Designing an antibody Fv against MLP328

The starting design is an antibody Fv modelled against a patch of strands and neighbouring helices on MLP-like protein 328 (MLP328) from Arabidopsis thaliana. All structures and outcomes here are computed predictions, and none is measured.

Target: MATSGTYVTEVPLKGSAEKHYKRWRSENHLFPDAIGHHIQGVTIHDGEWDSHGAIKIWNYTCDGKPEVFKERREIDDENMAVTFRGLEGHVMEQLKVYDVIFQFIQKSPDDIICKITMIWEKQNDDMPEPSNYMKFVKSLAADMDDHVLKA

Starting design: VH: EVQLVQSGAEVKKPGSSVKVSCKASGYEFRTSAIGWVRQAPGQGLEWMGWIMPIAGTADYAQKFQGRVTITADESTTTAYMELSGLTSDDTAVYYCARYGPTNWAMDVWGQGTTVTVSS VL: EIVLTQSPDFQSVTPKEKVTITCRASQSIINHLHWYQQKPDQPPKLLIKYASYSFSGVPSRFSGSGSGTDFTLTINGLEAEDAGTYYCHQLDNVPHTFGPGTKVDIK

The predicted pose of the binder on its target:
């Protein structure tokens, strides 16, 4: 019986992989204004908006329910990937491991994909798999698309 | 209706501690952070710290680090702020406030608790 | 730690006139700034969230503007019940600091 796993999905986006990556890597403070029905607030706990190892706290709504989440991020500029490592929050009552990797890959001049990898382990066998959180992060990537500058 | 009801006024001697309670009702206690803010007589608002009840972890302003402890008890939906090593400079009204789950602002405040430190 | 400053410290204003209060942050906070009103012997009340969005039930005479480091709260047509102290508050970074306040009296 699987108590851990990895989900992978791809979200088609438009424009520049570098600009999408910058939004997720460095500009999370713009999320409440851009996608406020999903993300109501983000605050820095430690570090800077654009620093590797920064700790940020999120207030978001998933399946109509407000939640809070604290994460430490890792920045991989070579692969245009940012990892959000779960530390605390509602999701951590369900999961003892919750790491989400957002990678932005340029496919053609105006077409990119956001590859989302979710690495997870349940708190116990009675907890559901985190398919609701994968659906949520897919919607974040899709809805942010219209709010990233396409120059 | 969302309410935060605080414990009553306290008179303390220098060097002692005070523990103020903040009873929350009318919302899911775990969905919102609770902050603590004090106001000395004739002075402005001063952020002391906050707690996310779901995580049980608190953060403090540097000025209060080492003297303040903020906790939450989900079973009674009550947050607590304890300030130790009291001096006359700690005479103030102490407020709790919730960070609203849909607005990310201090949208509901307690009535305040007056703490007087006198020798 | 982000420092907020407010100007003026105090103003006495004739009823129906315009009040302008400024808040300046020591570093960019984009629009992560809220405004509160505090009347004597009362807890603060939320007026404006995210620099410019009115909280539910706030009279239309109150408005906010600004981004980055410079923010303004405007009361367009001061009423007697608006006397009190106004605070800005940033949520960009922990600790979530307040401005020192601006007291508004009726002349």
């Amino acid at each position: 019986m699987a108590t851990s796993g990895t989900y992978v999905t791809e979200v088609p986006l438009k424009g520049s992989a570098e600009k999408h990556y910058k939004r997720w890597r460095s500009e999370n403070h713009l999320f409440p204004d851009a996608i406020g029905h999903h993300i109501q607030g983000v605050t820095i706990h430690d570090g800077e908006w654009d620093s590797h190892g920064a700790i940020k706290i999120w207030n978001y709504t998933c399946d109509g329910k407000p939640e809070v989440f604290k994460e430490r991020r890792e920045i991989d500029d070579e692969n245009m990937a940012v990892t959000f490592r779960g530390l605390e929050g509602h999701v951590m009552e369900q999961l003892k491991v919750y790491d989400v990797i957002f990678q932005f890959i340029q496919k053609s001049p105006d077409d990119i994909i956001c590859k989302i990898t979710m690495i997870w382990e349940k708190q116990n066998d009675d907890m559901p798999e985190p398919s609701n959180y994968m659906k949520f992060v897919k919607s974040l990537a899709a809805d942010m698309d219209d709010h990233v500058l396409k120059a | 209706e969302v309410q935060l009801v605080q414990s009553g006024a306290e008179v303390k001697k220098p060097g002692s501690s005070v523990k103020v309670s903040c009873k929350a009702s009318g919302y899911e206690f775990r969905t919102s952070a609770i902050g603590w803010v004090r106001q000395a007589p004739g002075q402005g608002l001063e952020w002391m710290g906050w707690i996310m009840p779901i995580a049980g972890t608190a953060d403090y302003a540097q000025k209060f680090q080492g003297r303040v402890t903020i906790t939450a008890d989900e079973s009674t939906t009550t947050a607590y702020m304890e300030l130790s090593g009291l001096t006359s400079d700690d005479t103030a009204v102490y407020y709790c406030a919730r960070y609203g789950p849909t607005n990310w602002a201090m949208d509901v405040w307690g009535q305040g608790t007056t703490v007087t430190v006198s020798s | 730690e982000i420092v907020l400053t407010q100007s003026p410290d105090f103003q006495s204003v004739t009823p129906k006139e315009k009040v302008t209060i400024t808040c300046r942050a020591s570093q960019s906070i984009i629009n992560h700034l809220h405004w509160y009103q505090q009347k004597p012997d009362q807890p603060p009340k939320l007026l404006i969230k995210y620099a410019s969005y009115s909280f539910s039930g706030v009279p239309s005479r109150f408005s906010g503007s600004g981004s980055g480091t410079d923010f303004t709260l405007t009361i367009n047509g001061l009423e007697a019940e608006d006397a009190g102290t106004y605070y800005c508050h940033q949520l960009d970074n922990v600790p979530h600091t307040f401005g020192p306040g601006t007291k508004v009296d009726i002349k």

Numbering is sequential along each chain and follows no antibody scheme. Heavy CDR-H2 lies over target I57, V68 and E88, heavy W104 rests against the target strand around Q40, and heavy R30 forms a salt bridge with target E93. Light CDR-L3 hydrogen-bonds to target T43 and I44, while light CDR-L1 meets target H29 and W49. This design is the first running best.

The first mutant has P to N at heavy position 101, in CDR-H3. The proline rests on target P66, and its backbone hydrogen-bonds to target N59. For binding, is this an improvement or a regression?

Prediction: A large regression. The mutant has no reliable pose, perhaps because the rigid proline ring holds the loop in shape. Proline stays.

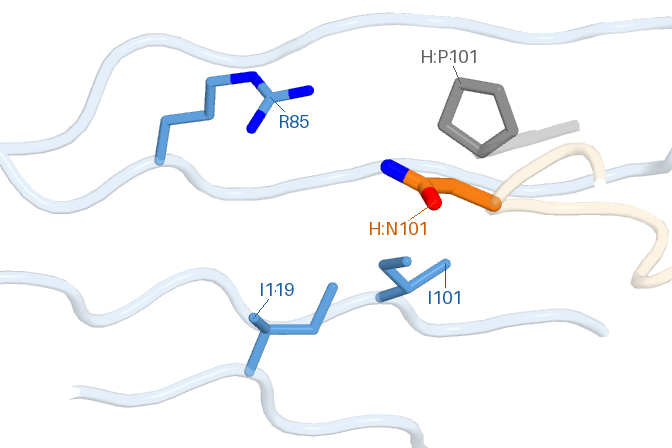
P to N at heavy position 101, with the earlier binder overlaid on the new pose, the old side chain gray, the new one orange, and target R85, I101 and I119 blue. Throughout, dashed lines are the polar contacts of just the one model drawn; the description keeps to bonds found in a majority of the models.

Light N93, in CDR-L3, lies against target I44. Does N to D at position 93 make the binder stick better?

Prediction: No, binding is expected to be much worse, and the placement becomes uncertain. The two side chains are similar in shape, so the added negative charge next to light D92 is a plausible cause.

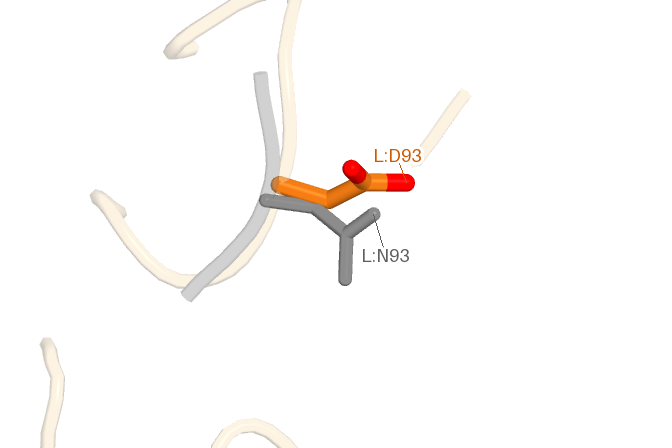
N to D at light position 93, with the two binders overlaid.

Light H32, in CDR-L1, touches target H29 and W49 and hydrogen-bonds to the backbone of that H29. Is complex formation favoured or disfavoured by H to K at position 32?

Prediction: Strongly disfavoured. No dependable pose emerges. A flexible, charged lysine probably cannot replace a compact ring that packs and hydrogen-bonds at once.

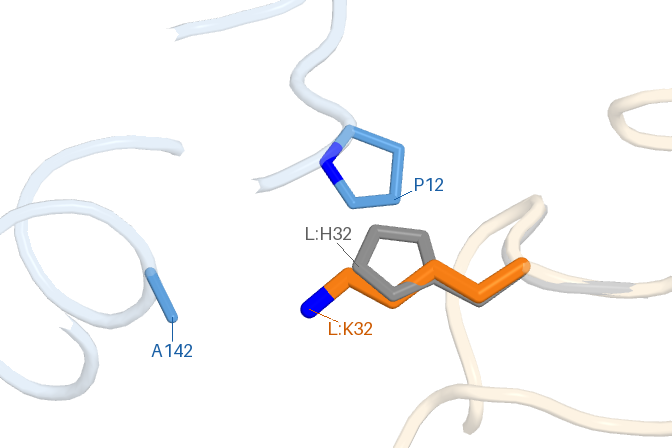
H to K at light position 32, with the binders overlaid and target P12 and A142 drawn.

Heavy M52, in CDR-H2, sits on target I57 and V68. If the running best acquires M to L at position 52, which way does binding move?

Prediction: Sharply downward, most likely. The complex cannot be modelled with confidence. Both residues are hydrophobic, which suggests that leucine's shape is the difficulty.

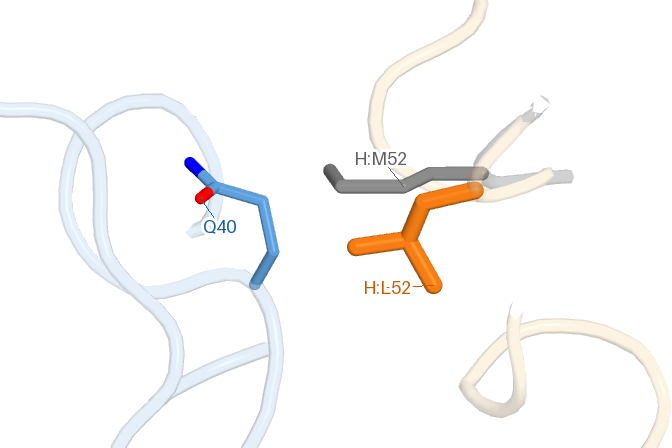
M to L at heavy position 52, with the binders overlaid and target Q40 drawn.

Heavy T31, in CDR-H1, only grazes target P66, V68 and H90. Is T to M at position 31 an improvement or a regression?

Prediction: A large regression, again without a trustworthy pose. Such faint contacts explain little, though the longer methionine may lack room. The starting design remains the running best.

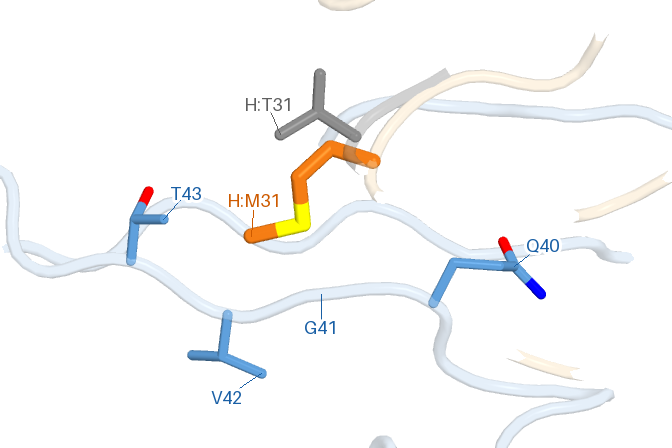
T to M at heavy position 31, with the binders overlaid and target Q40, G41, V42 and T43 drawn.

Heavy A55, in CDR-H2, touches target E88. Does A to F at position 55 help the binder hold the target?

Prediction: Yes, modelled binding improves greatly, and this mutant becomes the running best. The ring reaches target I57, V68, F69, K70, E88 and G89, probably covering nonpolar surface that alanine leaves open.

Its neighbours adjust. Heavy T31 now packs against and hydrogen-bonds to target H90, while heavy R30 loses its backbone bond to that residue. Heavy M52 leaves target I57, and heavy I54 leaves target G89.

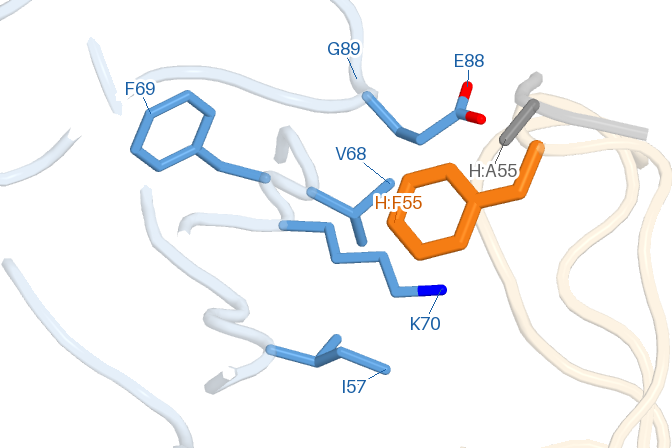
A to F at heavy position 55, with target I57, V68, F69, K70, E88 and G89.

Light V94, in CDR-L3, shares a backbone-to-backbone hydrogen bond with target I44. Does V to S at position 94 favour or disfavour the complex?

Prediction: It is strongly disfavoured, and the pose becomes unreliable. Serine could make the same bond, so the larger, nonpolar valine may help by shielding it or steadying the loop.

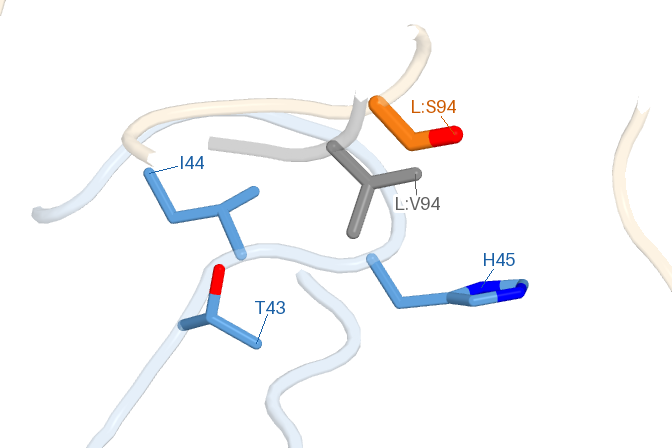
V to S at light position 94, with target T43, I44 and H45.

Heavy W50, in CDR-H2, contacts target I57. Light D92, in CDR-L3, bonds through its backbone to target T43 and I44, and both touches and hydrogen-bonds to target W49. With W to F at heavy position 50 and D to I at light position 92, where does binding go?

Prediction: Downward, most likely, so neither mutation is kept. Heavy F50 only brushes target I57. Light I92 keeps the backbone bonds and lies against target H29 and W49, while the hydrogen bond to W49 passes to light N93. Either the smaller ring or the lost polar group could be responsible.

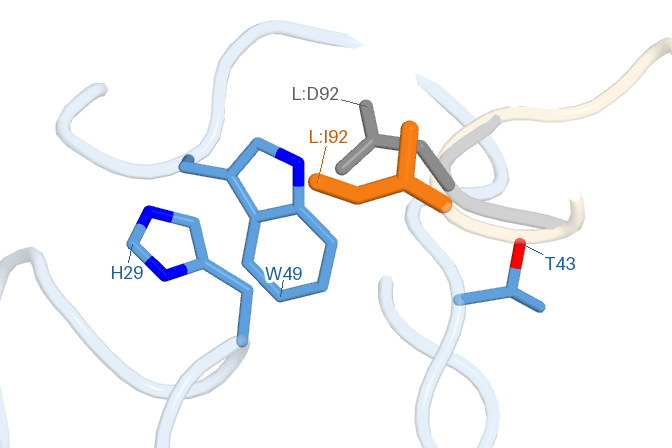
D to I at light position 92, with target H29, T43 and W49.

Light I30, in CDR-L1, touches target H29, and light V94 has its backbone bond to target I44. Is I to F at position 30, together with V to L at position 94, an improvement or a regression?

Prediction: An improvement, and both mutations join the running best. Light F30 spans target H29 and W49. Light L94 keeps the bond and leans on target H45, where heavy D59 gives up its packing. More buried nonpolar surface probably helps, but neither mutation can be credited alone.

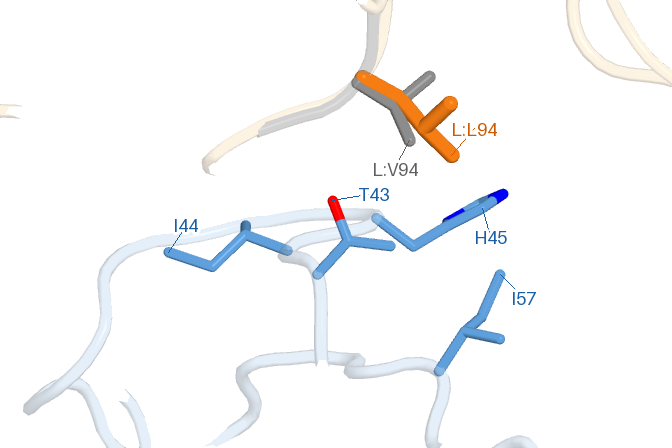
V to L at light position 94, with target T43, I44, H45 and I57.

Heavy D59, in CDR-H2, still hydrogen-bonds to target H45. Does D to S at position 59 make the binder stick better?

Prediction: No, computed binding is far worse, with no convincing pose. Serine may be too short for the bond, although that loss need not explain so large a drop.

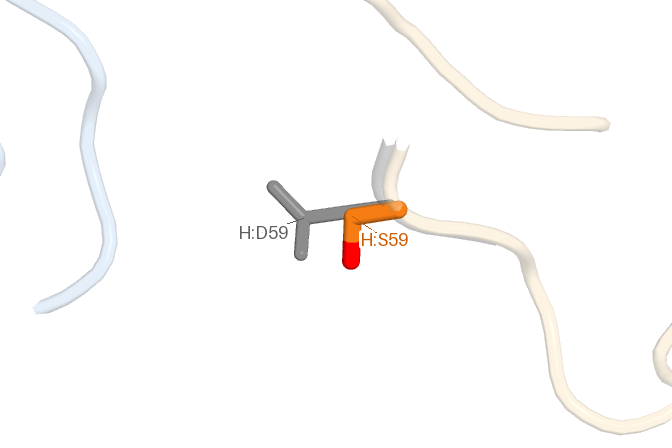
D to S at heavy position 59, with the two binders overlaid.

Light D92 retains its backbone bonds to target T43 and I44, along with its packing and hydrogen bond at target W49. Is complex formation favoured or disfavoured by D to S at position 92?

Prediction: Slightly favoured, making this the new running best. Serine preserves all those hydrogen bonds but no longer packs against target W49. A small neutral group may be easier to bury here than a charged one.

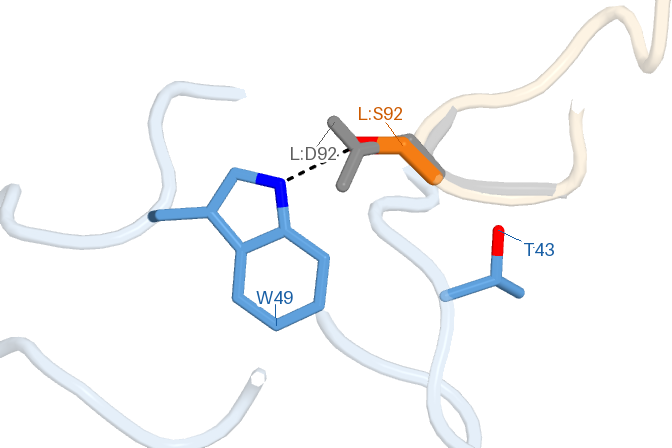
D to S at light position 92, with target T43 and W49.

Heavy W50 rests on target I57, and heavy M52 on target V68. If the running best acquires W to L at position 50 and M to I at position 52, which way does binding move?

Prediction: Downward, most likely, and the pair is dropped. Heavy L50 has no lasting target contact, though heavy I52 touches both I57 and V68. Among other shifts, heavy P101 loses target N59 and P66. The original side chains may support CDR-H3 better, but their effects cannot be separated.

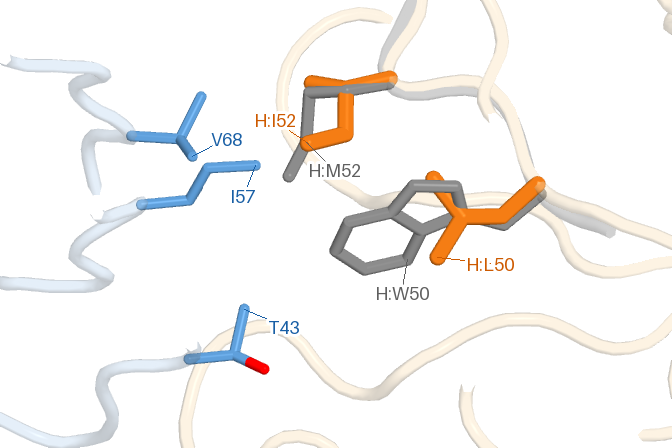
W to L at heavy position 50 and M to I at heavy position 52, with target T43, I57 and V68.

Heavy D59 keeps its hydrogen bond to target H45 now that light S92 is present. In this background, is D to S at heavy position 59 an improvement or a regression?

Prediction: Neither; it performs about on par, and aspartate stays. Serine hardly reaches target H45, heavy W50 leaves target I57, and light N93 gains a hydrogen bond to target W49. The bond to H45 therefore seems dispensable here. The contacts do not explain why the same mutation fares so differently alongside light D92.

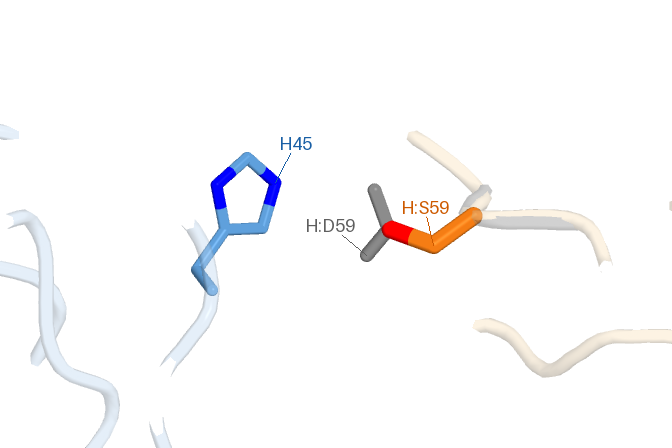
D to S at heavy position 59, with target H45.

Heavy W104, in CDR-H3, covers target Q40, G41, T43 and N59. Does W to I at position 104 give a better hold?

Prediction: No, modelled binding stays roughly level, and tryptophan is retained. Isoleucine keeps all those contacts except T43. Light H32 gains a hydrogen bond to the backbone of target V42, and light N93 gains one to target W49. Heavy F55 loses target F69, and heavy P101 loses its bond to target N59. These gains and losses may cancel.

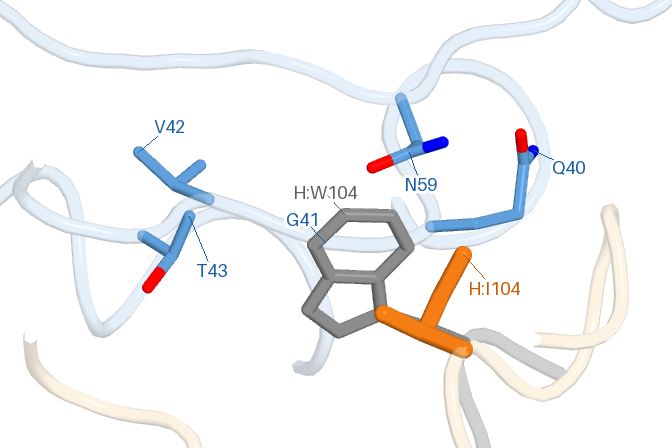
W to I at heavy position 104, with target Q40, G41, V42, T43 and N59.

The overall best carries A to F at heavy position 55 and, on the light chain, I to F at position 30, D to S at position 92 and V to L at position 94. Its interface is confidently modelled, and it is predicted to bind far better than the start.

Final design: VH: EVQLVQSGAEVKKPGSSVKVSCKASGYEFRTSAIGWVRQAPGQGLEWMGWIMPIFGTADYAQKFQGRVTITADESTTTAYMELSGLTSDDTAVYYCARYGPTNWAMDVWGQGTTVTVSS VL: EIVLTQSPDFQSVTPKEKVTITCRASQSIFNHLHWYQQKPDQPPKLLIKYASYSFSGVPSRFSGSGSGTDFTLTINGLEAEDAGTYYCHQLSNLPHTFGPGTKVDIK

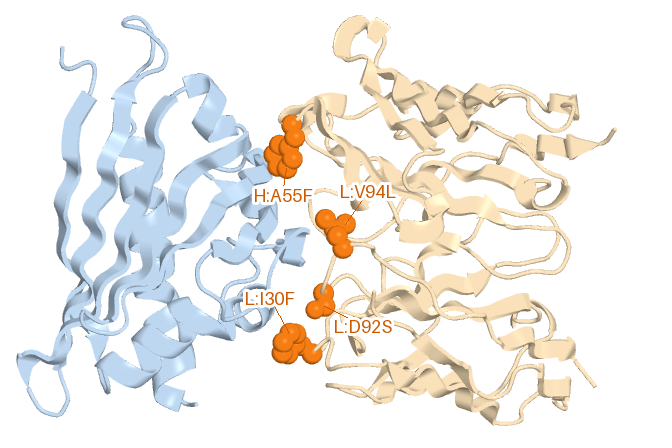
The whole final complex, with the target pale blue, the binder pale orange and side chains that differ from the start as orange spheres.

Against this target, the predictions most clearly favour a large nonpolar ring at heavy position 55, over the target patch around I57, V68 and E88. They also favour light F30 and L94 as a pair, reaching target H29, W49 and H45. Light CDR-L3 carries backbone bonds to target T43 and I44, with a slight preference for small, neutral serine at position 92.

The predictions favour keeping rigid P101, flexible M52 and small T31 on the heavy chain, and the H32 ring and neutral N93 on the light. Heavy W50 also looks worth keeping, though that evidence comes only from paired mutations. Heavy position 104 tolerates a smaller hydrophobic residue, while the cost of losing heavy D59 depends on the background. The changes to avoid include new charges at light positions 32 and 93, a small polar residue at light position 94, and extra length at heavy position 31.